Nanobody candidates against a RelE/ParE-family toxin

The target is a bacterial RelE/ParE-family toxin, the toxin half of a toxin-antitoxin pair. The binder is a nanobody, a single antibody domain that makes contact through three loops (CDR1, CDR2 and CDR3) and, here, part of its framework. Both chains are numbered sequentially.

Target sequence: MYKIKILSRAIDSITSIVDYIAKDNLFYANQVQDYIYKSIRLLEEYPFIGPELDKKYRSIVESKYKFKIVYRISGKTVFIVGIYREQKSWK

Starting binder sequence: QVQLQESGGGLVQAGGSLRLSCAASGQTLSTYDMGWFRQAPGKEREFVALIKPSEDETYYADSVQGRFTISRDNAETTVYLQMNSLKPEDTAVYYCAALSRGEKSERDQAGYWGQGTQVTVSS

Predicted starting complex, target first:
């Protein structure tokens, strides 16, 4: 199985998303956070599943909250470089 | 031992819809992560959608998110791909796959593949 490393930029993105939601609904914010991390763990099982954005980066979209997970692979480690939502309502 | 057969491909105009089906024989699909992949001429096979045994957990390529929906039937013998708002860029042979976990050599994550169904989207 591949290891996951979440880079600081991605941690900041997750924190920003969760904090925004928590202003209105802490329970919902916790559910969103849990699902983001569950979706990141998919890449332990299927590191190469995301289509290449370019020669270095890949992405996948989880369907529940529509977050795009951008990552790269180096050796046996998946580096999570960014978490984005296609709708701007989260920022 | 899982044999997969895709159907439902065809020619459709841009903006149109198609529903692909993937039928299993020999075994149910209830324990497999199931996926759809596609391959355009001269390109590598690329991921489209994945569904885990729990129907609530699905994943998509960014290029199809919001337009395509993967699902399973109640009998757990068929997986579907509903394709809406089709674009010429979606033209490809679409493959159903039963994914196997654990270390497979290289980048091939699938254990079993179907033979593919052609989808052609005209402008």
């Amino acid at each position: 199985m591949y290891k996951i490393k979440i880079l600081s930029r991605a941690i900041d993105s997750i924190t920003s998303i969760v904090d925004y939601i928590a202003k209105d609904n802490l329970f919902y914010a916790n559910q969103v956070q849990d699902y983001i991390y569950k979706s990141i763990r998919l890449l332990e099982e299927y590191p190469f599943i995301g289509p290449e954005l370019d020669k270095k980066y890949r992405s996948i979209v989880e369907s529940k909250y529509k977050f795009k997970i951008v990552y790269r692979i180096s050796g046996k480690t998946v580096f999570i470089v960014g978490i984005y939502r296609e709708q701007k309502s989260w920022k | 031992q899982v044999q997969l057969q895709e159907s439902g491909g065809g020619l459709v105009q841009a903006g149109g819809s198609l529903r692909l089906s993937c039928a299993a024989s020999g075994q149910t699909l209830s324990t497999y992560d199931m996926g759809w992949f596609r391959q355009a001429p001269g390109k590598e096979r690329e991921f489209v959608a994945l569904i885990k045994p729990s129907e609530d957990e699905t994943y998509y390529a960014d290029s199809v998110q919001g337009r395509f929906t993967i699902s399973r039937d109640n009998a757990e013998t068929t997986v579907y791909l509903q394709m809406n708002s089709l674009k010429p860029e979606d033209t490809a042979v679409y493959y159903c796959a039963a994914l196997s976990r654990g270390e497979k050599s290289e980048r091939d994550q699938a254990g079993y593949w179907g033979q593919g169904t052609q989808v052609t989207v005209s402008s």

The structures and the outcomes below are computed, not measured: they are likely, but nobody has verified them.

In the starting model, CDR2 and the framework just after it lie along target strand residues 58 to 63. Binder T58 and Y60 pair backbone to backbone with target S63 and V61, Y59 covers S39, L42, I60 and E62, and F47 covers I49, P51 and I60. D33 in CDR1 and L50 and L99 in CDR2 and CDR3 meet target Y46. Charged pairs surround this core: K52 and R101 with E45, D62 with K68, and E103 with K76.

Each candidate is compared with the reference, the best design so far, and replaces it only if predicted to be better. All its substitutions are then carried forward together.

1. Q: True or false: relative to the reference, T58->Y, L99->F and R107->A together would favor binding to the target. In CDR2, T58 hydrogen-bonds to target S63 through both backbone and side chain. In CDR3, L99 packs against Y46, and R107 has no steady contact.
A: False; the candidate is predicted to disfavor binding, by a large margin. The model no longer places the binder with confidence, so new contacts can't be read. Tyrosine is much bulkier than threonine and may crowd the spot beside S63, but the three changes are not separated. The reference stays.

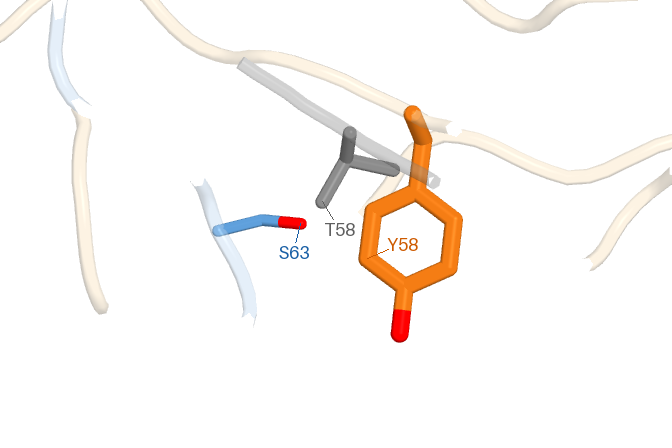
T58->Y near target residue S63, with the old side chain gray, the new one orange and the target blue. Each close-up shows one of several predicted models, with close polar atoms joined by dashes; the discussion ignores those that don't recur across predictions.

2. Q: Is the variant with E57->F, S100->R and Q109->L predicted to bind the target more strongly? E57 in CDR2 lies against target K38. In CDR3, S100 only grazes Y46 and Q109 only grazes F48.
A: No, it appears to bind more weakly. The predicted pose is uncertain, and the contacts do not show which substitution is responsible. The reference is unchanged.

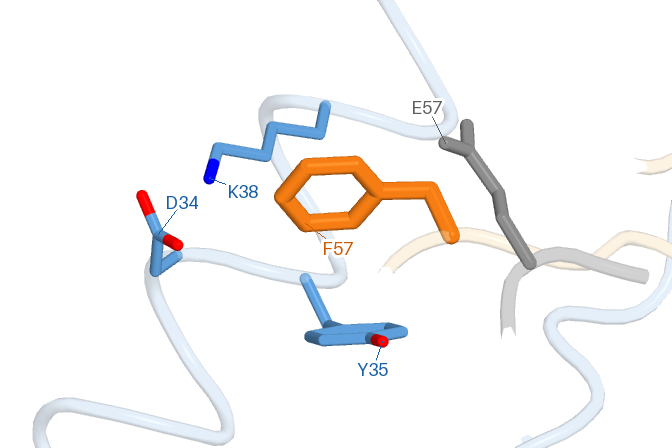
E57->F with target residues D34, Y35 and K38.

3. Q: Would ordering Y59->P give me a better binder than I have now? Y59, in CDR2, packs against target S39, L42, I60 and E62.
A: No, a much worse binder is expected. This is a single substitution, so the predicted loss belongs to it, although no reliable pose shows what replaces the old contacts. Proline lacks the large aromatic ring that covered those four residues, which probably matters. The reference stands.

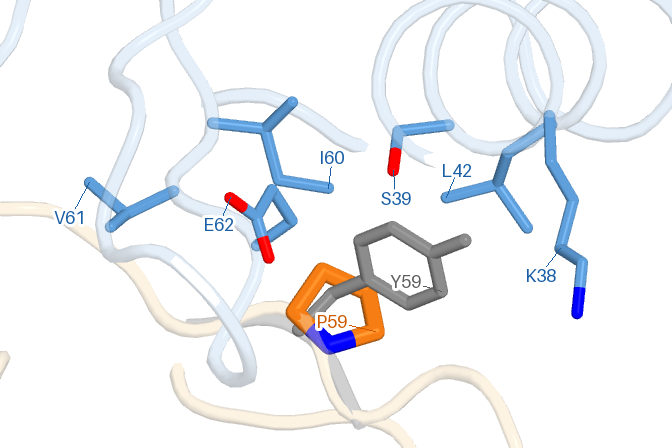
Y59->P laid onto the earlier design's pose, with target residues K38, S39, L42, I60, V61 and E62.

4. Q: Is the target predicted to be bound less tightly after D56->N, E57->D and Y59->F? All three are in CDR2. The backbone of D56 hydrogen-bonds to target Y35, E57 packs on K38, and Y59 covers S39, L42, I60 and E62.
A: Yes, less tightly, according to the prediction. F59 keeps all of Y59's packing, and D57 forms a salt bridge with K38 and touches Y35. E55 also gains a salt bridge with K38, and E106 packs on F48. N56 has no steady contact. With so much kept or gained, the contacts do not plainly explain the loss. The reference remains.

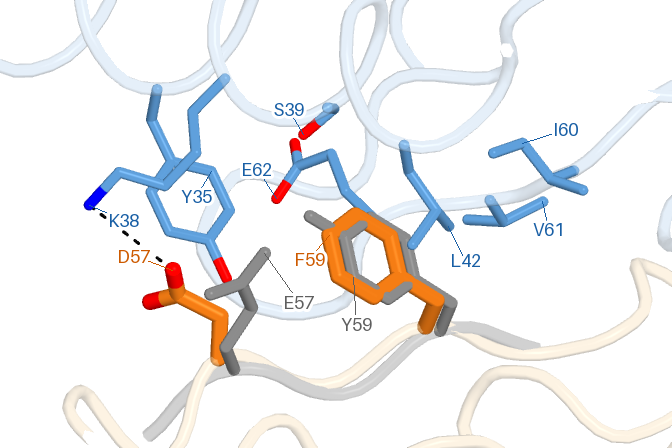
Y59->F and E57->D with target residues Y35, K38, S39, L42, I60, V61 and E62.

5. Q: After D33->Y, E57->L and Y59->I, does the binder bind the target more or less avidly? D33 in CDR1 hydrogen-bonds to and packs on target Y46, though it sits near the like-charged E45. E57 touches K38, and Y59 covers S39, L42, I60 and E62.
A: Far less avidly, it seems from the model, which loses a dependable pose. Isoleucine has no aromatic ring to spread over the Y59 site, and that may contribute, but this candidate cannot separate the three changes. The reference is kept.

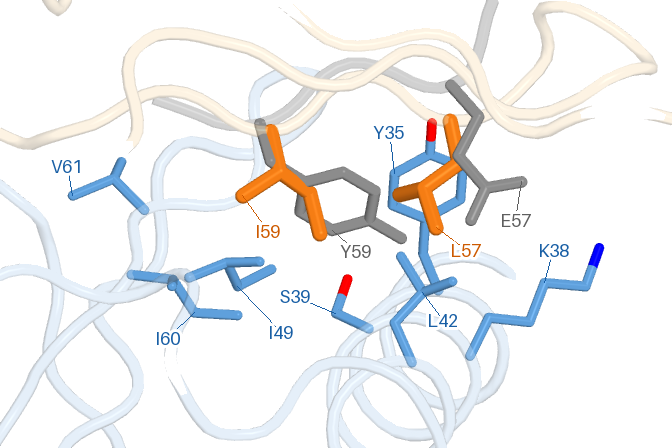
Y59->I and E57->L with target residues Y35, K38, S39, L42, I49, I60 and V61.

6. Q: Does the combination T58->W, Y59->T and R101->S leave the binding affinity of the binder intact? T58 hydrogen-bonds to target S63, Y59 packs on S39, L42, I60 and E62, and R101 in CDR3 forms a salt bridge with E45.
A: No, predicted affinity drops sharply, and no trustworthy contacts can be reported. A large side chain replaces a small one at 58 while the reverse happens at 59, so a poorer fit is a reasonable suspicion. The share of each is unknown. The reference does not change.

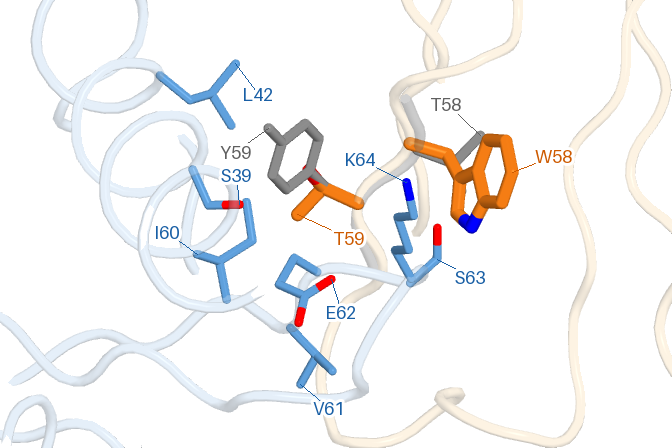
Y59->T and T58->W laid onto the earlier design's pose, with target residues S39, L42, I60, V61, E62, S63 and K64.

7. Q: True or false: relative to the reference, D33->F would favor binding to the target. D33 hydrogen-bonds to and packs on target Y46, with the acidic E45 close by.
A: False; it is predicted to disfavor binding strongly. The effect belongs to this one substitution, even though the new pose is unclear. Phenylalanine removes a like charge near E45, but its side chain is bulkier and cannot hydrogen-bond to Y46, which likely costs more. The reference holds.

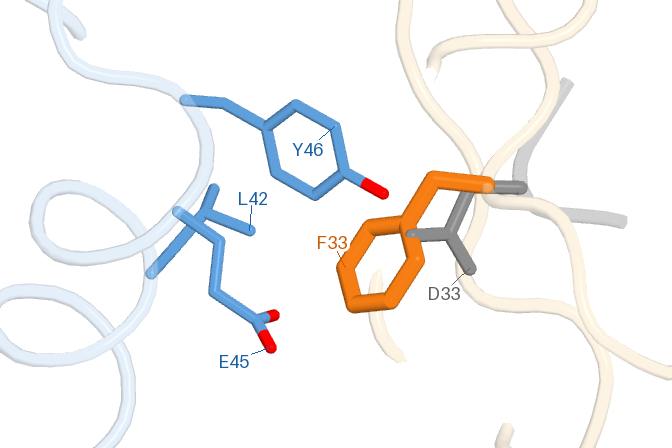
D33->F with target residues L42, E45 and Y46.

8. Q: Is the variant with D33->Y, D56->E and L99->V predicted to bind the target more strongly? D33 and L99 both meet target Y46, D33 with a hydrogen bond as well. The backbone of D56 hydrogen-bonds to Y35.
A: No, it appears to bind much more weakly, with no settled pose. Two substitutions alter the side chains around Y46, one becoming larger and the other smaller, so that contact may be disturbed. The blame cannot be divided. The reference stays in place.

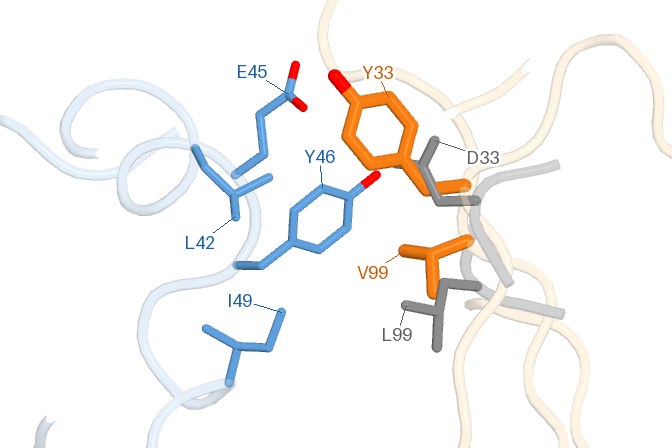
D33->Y and L99->V with target residues L42, E45, Y46 and I49.

9. Q: Would ordering Y59->I alone give me a better binder than I have now? Y59 packs on target S39, L42, I60 and E62.
A: No, a far worse binder is predicted. Isoleucine is greasy too, so greasiness alone does not seem to be enough. The site probably needs the reach of an aromatic ring, though the uncertain pose cannot confirm it. This one change is enough for a large predicted loss. The reference is retained.

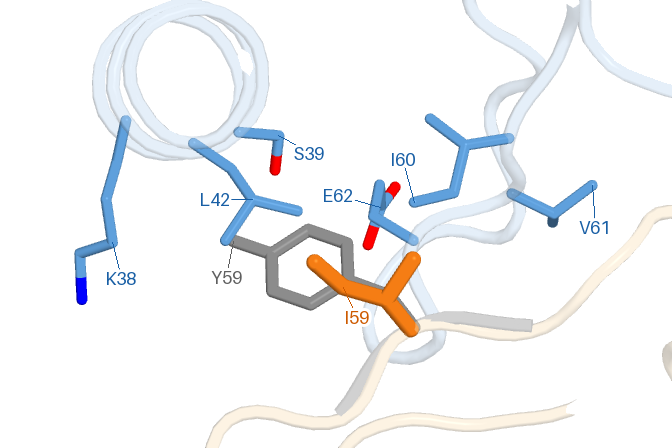
Y59->I laid onto the earlier design's pose, with target residues K38, S39, L42, I60, V61 and E62.

10. Q: Is the target predicted to be bound less tightly after Y59->M, E103->I and E106->M? Y59 covers S39, L42, I60 and E62. In CDR3, E103 forms a salt bridge with target K76, and E106 only brushes F48.
A: Yes, much less tightly, by prediction, and the binder's placement becomes unreliable. Methionine is long and greasy but has no ring, so loss of the aromatic surface at 59 is a plausible part of the cause. The CDR3 changes may add to it. The reference is not replaced.

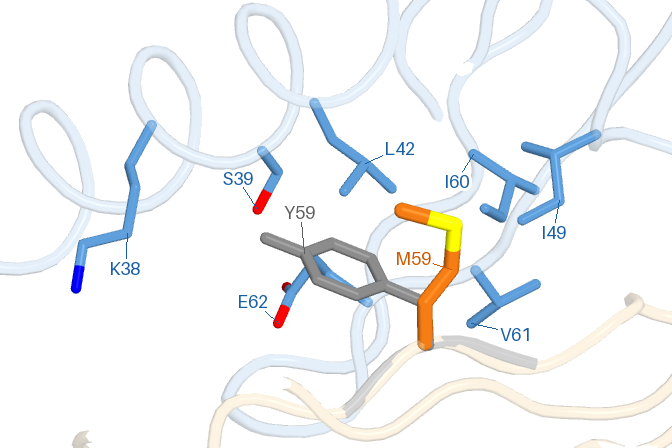
Y59->M laid onto the earlier design's pose, with target residues K38, S39, L42, I49, I60, V61 and E62.

11. Q: After R101->K, G102->P and E103->W, does the binder bind the target more or less avidly? These are neighbors in CDR3. R101 forms a salt bridge with target E45, E103 forms one with K76, and G102 has no steady contact.
A: More avidly, it seems from the prediction. W103 packs on Y46 and I49 and pairs backbone to backbone with E45. P102 packs on E45, while K101 only skims Y46. The backbone of K104 hydrogen-bonds to Y2, and E106 packs on F48. Tryptophan's broad aromatic surface probably helps outweigh the lost salt bridges, but the three came together. This candidate becomes the reference.

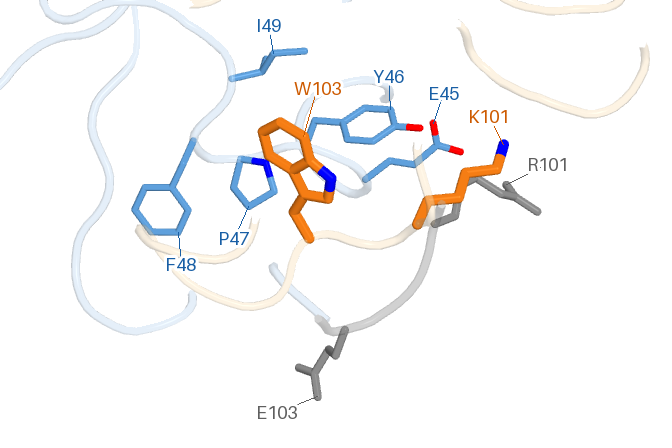
E103->W and R101->K, with the old binder laid onto the new pose and target residues E45, Y46, P47, F48 and I49.

12. Q: Does the combination L50->E, P102->R and S105->W leave the binding affinity of the binder intact? L50 packs on target Y46, P102 packs on E45, and S105 lightly touches Y2 and F48.
A: No, predicted affinity drops steeply, and the pose is no longer dependable. Glutamate puts a charge where a greasy side chain had packed, a likely handicap, but the other two changes could also contribute. The reference carries on.

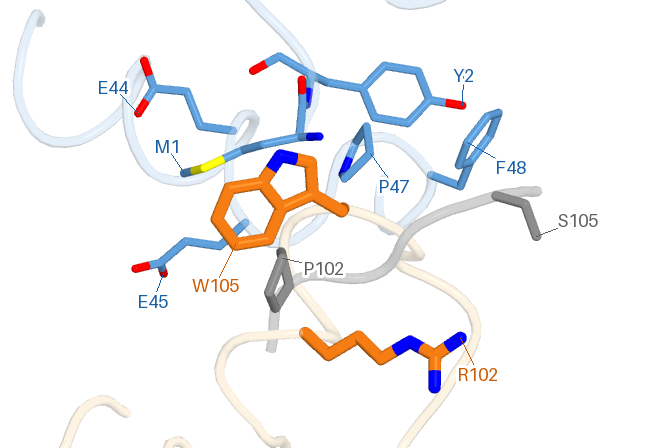
S105->W and P102->R laid onto the earlier design's pose, with target residues M1, Y2, E44, E45, P47 and F48.

13. Q: True or false: relative to the reference, E106->P would favor binding to the target. E106, in CDR3, packs on target F48 and forms a salt bridge with R58, but lies near the like-charged E52.
A: False; binding is predicted to be about the same. P106 still packs on F48, while Y59 loses a hydrogen bond to S39. Removing the charge gives up an attraction to R58 and a repulsion from E52, which may roughly cancel. The reference, with E106, is kept.

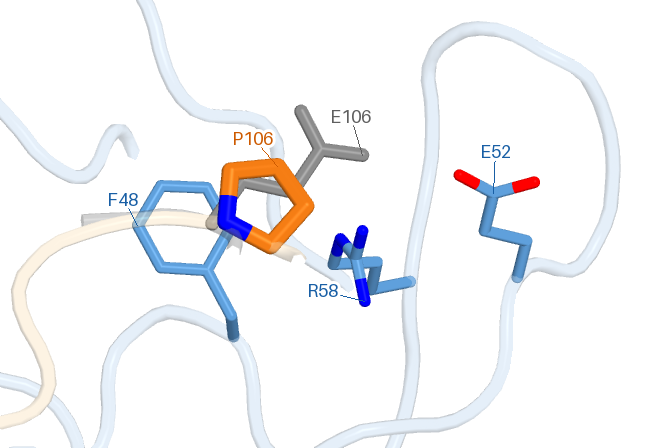
E106->P with target residues F48, E52 and R58.

14. Q: Is the variant with L50->R, Y59->F and E106->A predicted to bind the target more strongly? L50 packs on target Y46. Y59 hydrogen-bonds to S39 and packs on S39, L42 and E62. E106 packs on F48 and pairs with R58.
A: No, it appears to bind far more weakly, and no firm pose emerges. Arginine puts a charge in place of leucine's greasy contact, which may be unfavorable, but the effects are not isolated. The reference is untouched.

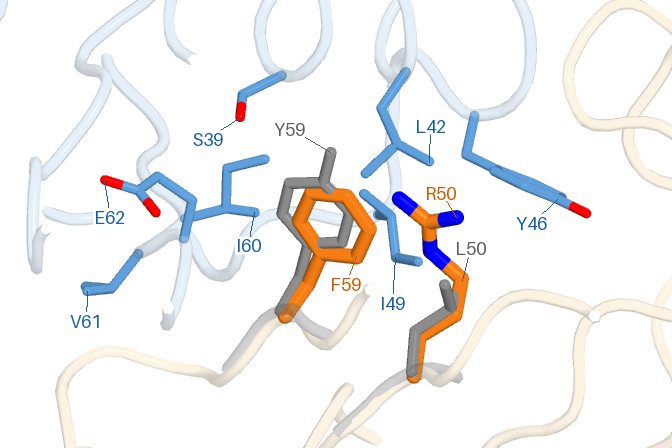
Y59->F and L50->R laid onto the earlier design's pose, with target residues S39, L42, Y46, I49, I60, V61 and E62.

15. Q: Would ordering K52->R give me a better binder than I have now? K52, in CDR2, forms a salt bridge with target E45.
A: Yes, a better binder, by prediction. R52 keeps the salt bridge and also packs on L42, while L50 shifts its packing from Y46 to L42. Arginine keeps the positive charge and is larger, which probably allows the extra contact. This candidate becomes the reference.

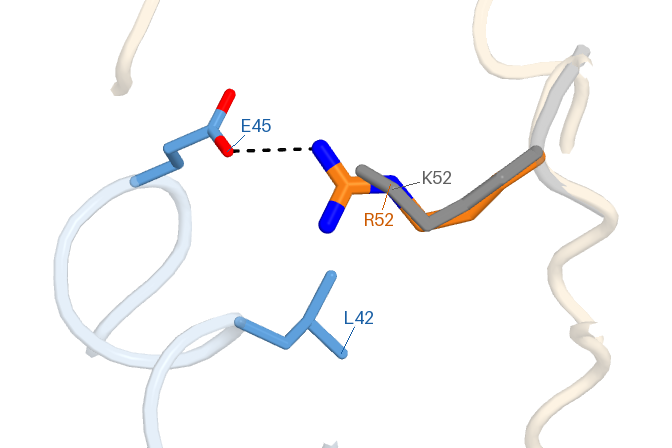
K52->R with target residues L42 and E45.

16. Q: Is the target predicted to be bound less tightly after R52->Y, K101->V and E106->M? R52 packs on target L42 and pairs with E45, K101 barely reaches Y46, and E106 packs on F48 and pairs with R58.
A: Yes, far less tightly, the model suggests. Three charged side chains are lost at once, but without a clear pose the contacts cannot say which loss matters. The reference stays as it was.

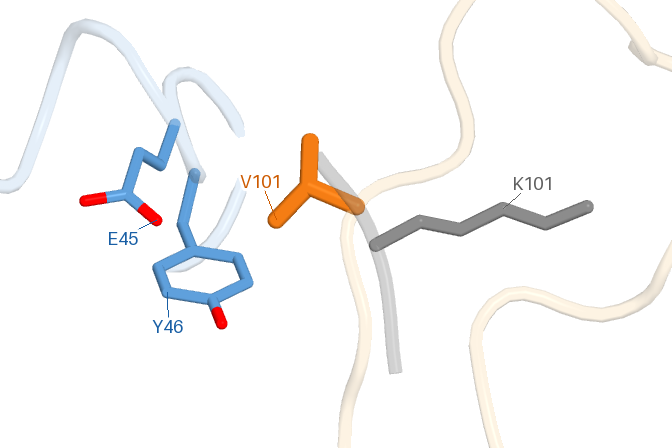
K101->V laid onto the earlier design's pose, with target residues E45 and Y46.

17. Q: After D33->H, D56->S and Y59->R, does the binder bind the target more or less avidly? D33 hydrogen-bonds to and packs on target Y46, the backbone of D56 hydrogen-bonds to Y35, and Y59 packs on S39, L42 and E62.
A: Much less avidly, it seems from the prediction, with no well-defined pose. Arginine at 59 replaces an aromatic ring with a charged chain beside greasy L42, a probable mismatch, though D33->H may also cost something. The reference is preserved.

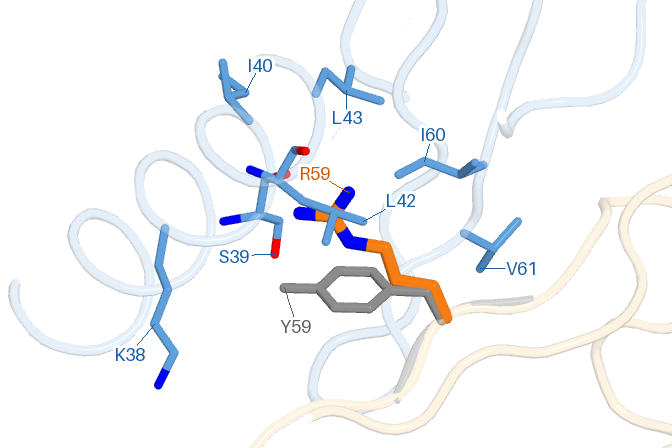
Y59->R laid onto the earlier design's pose, with target residues K38, S39, I40, L42, L43, I60 and V61.

18. Q: Does the combination R52->I, D56->G and E57->M leave the binding affinity of the binder intact? R52 packs on target L42 and pairs with E45, the backbone of D56 hydrogen-bonds to Y35, and E57 packs on and pairs with K38.
A: No, predicted affinity actually increases. M57 packs on both Y35 and K38, and E55 now packs on K38. I52 only lightly meets L42, G56 has no steady contact, and D33 is no longer close to E45. Methionine's long, flexible, greasy side chain may suit the Y35 and K38 surface, but the gain belongs to the trio. This candidate is the new reference.

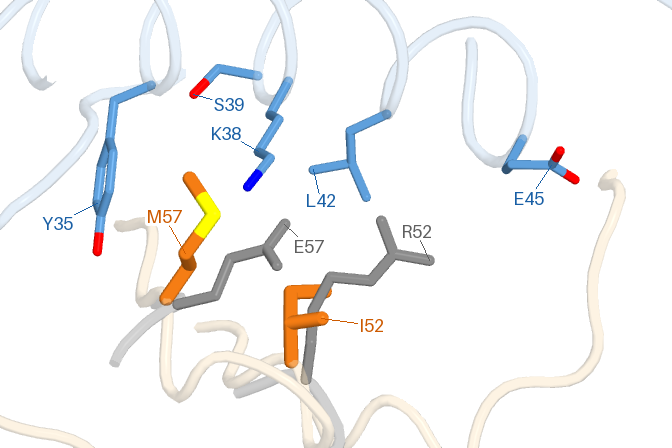
E57->M and R52->I with target residues Y35, K38, S39, L42 and E45.

19. Q: True or false: relative to the reference, I52->T, Y59->K and E106->N together would favor binding to the target. I52 lightly touches target L42. Y59 hydrogen-bonds to S39 and packs on S39, L42, I60 and E62. E106 packs on F48 and pairs with R58.
A: False; they are predicted to disfavor binding heavily, and the pose is lost. Lysine has no ring to cover the Y59 site, a likely contributor, but the changes were not tested apart. The reference remains.

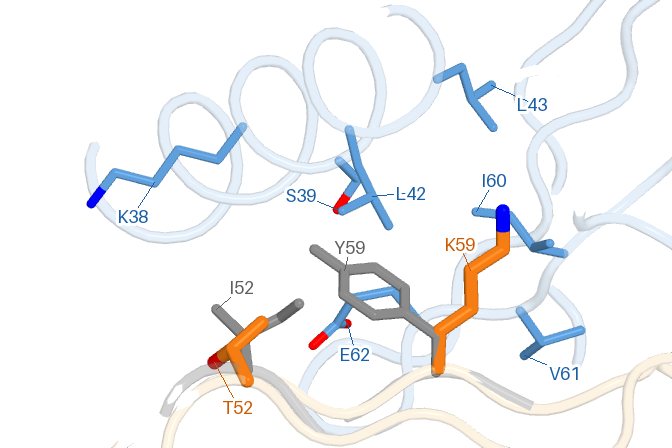
Y59->K and I52->T laid onto the earlier design's pose, with target residues K38, S39, L42, L43, I60, V61 and E62.

The overall best is therefore the candidate from paragraph 18. It differs from the start by K52->I, D56->G, E57->M, R101->K, G102->P and E103->W, and is predicted to bind far better, with a confidently modelled interface.

Final binder sequence: QVQLQESGGGLVQAGGSLRLSCAASGQTLSTYDMGWFRQAPGKEREFVALIIPSEGMTYYADSVQGRFTISRDNAETTVYLQMNSLKPEDTAVYYCAALSKPWKSERDQAGYWGQGTQVTVSS

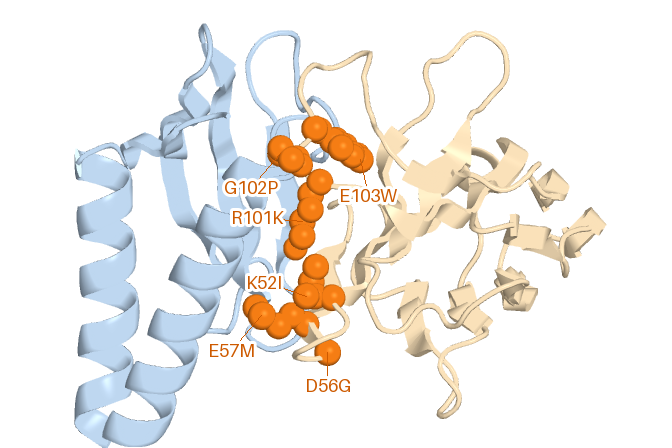
The whole final complex, with the target pale blue, the binder pale orange and the side chains that differ from the start shown as orange spheres.

What does this target want from a binder? The predictions favor a large aromatic side chain at Y59, over S39, L42, I60 and E62. Proline or isoleucine alone is predicted to cost a great deal, and every other replacement came in a losing combination, even phenylalanine, which kept the packing in one of them. They also favor a small acid at D33, beside Y46: phenylalanine alone fares far worse, and tyrosine and histidine appear only in losing groups.

T58, paired with S63, is best left small and able to hydrogen-bond, since tyrosine and tryptophan both came in poor combinations. A greasy side chain suits position 50, where both charged replacements were in losing groups. Tryptophan at 103, over Y46, F48 and I49, and methionine at 57, over Y35 and K38, belong to the successful combinations, though neither was tested alone.

Position 52 is more permissive: arginine improves on lysine by itself, and isoleucine works within the final trio. At 106, proline is predicted to match glutamate, so its salt bridge with R58 does not look essential. Above all, the predictions advise against giving up the ring at 59 or putting bulk at 33, and suggest caution about charge at 50 and bulk at 58.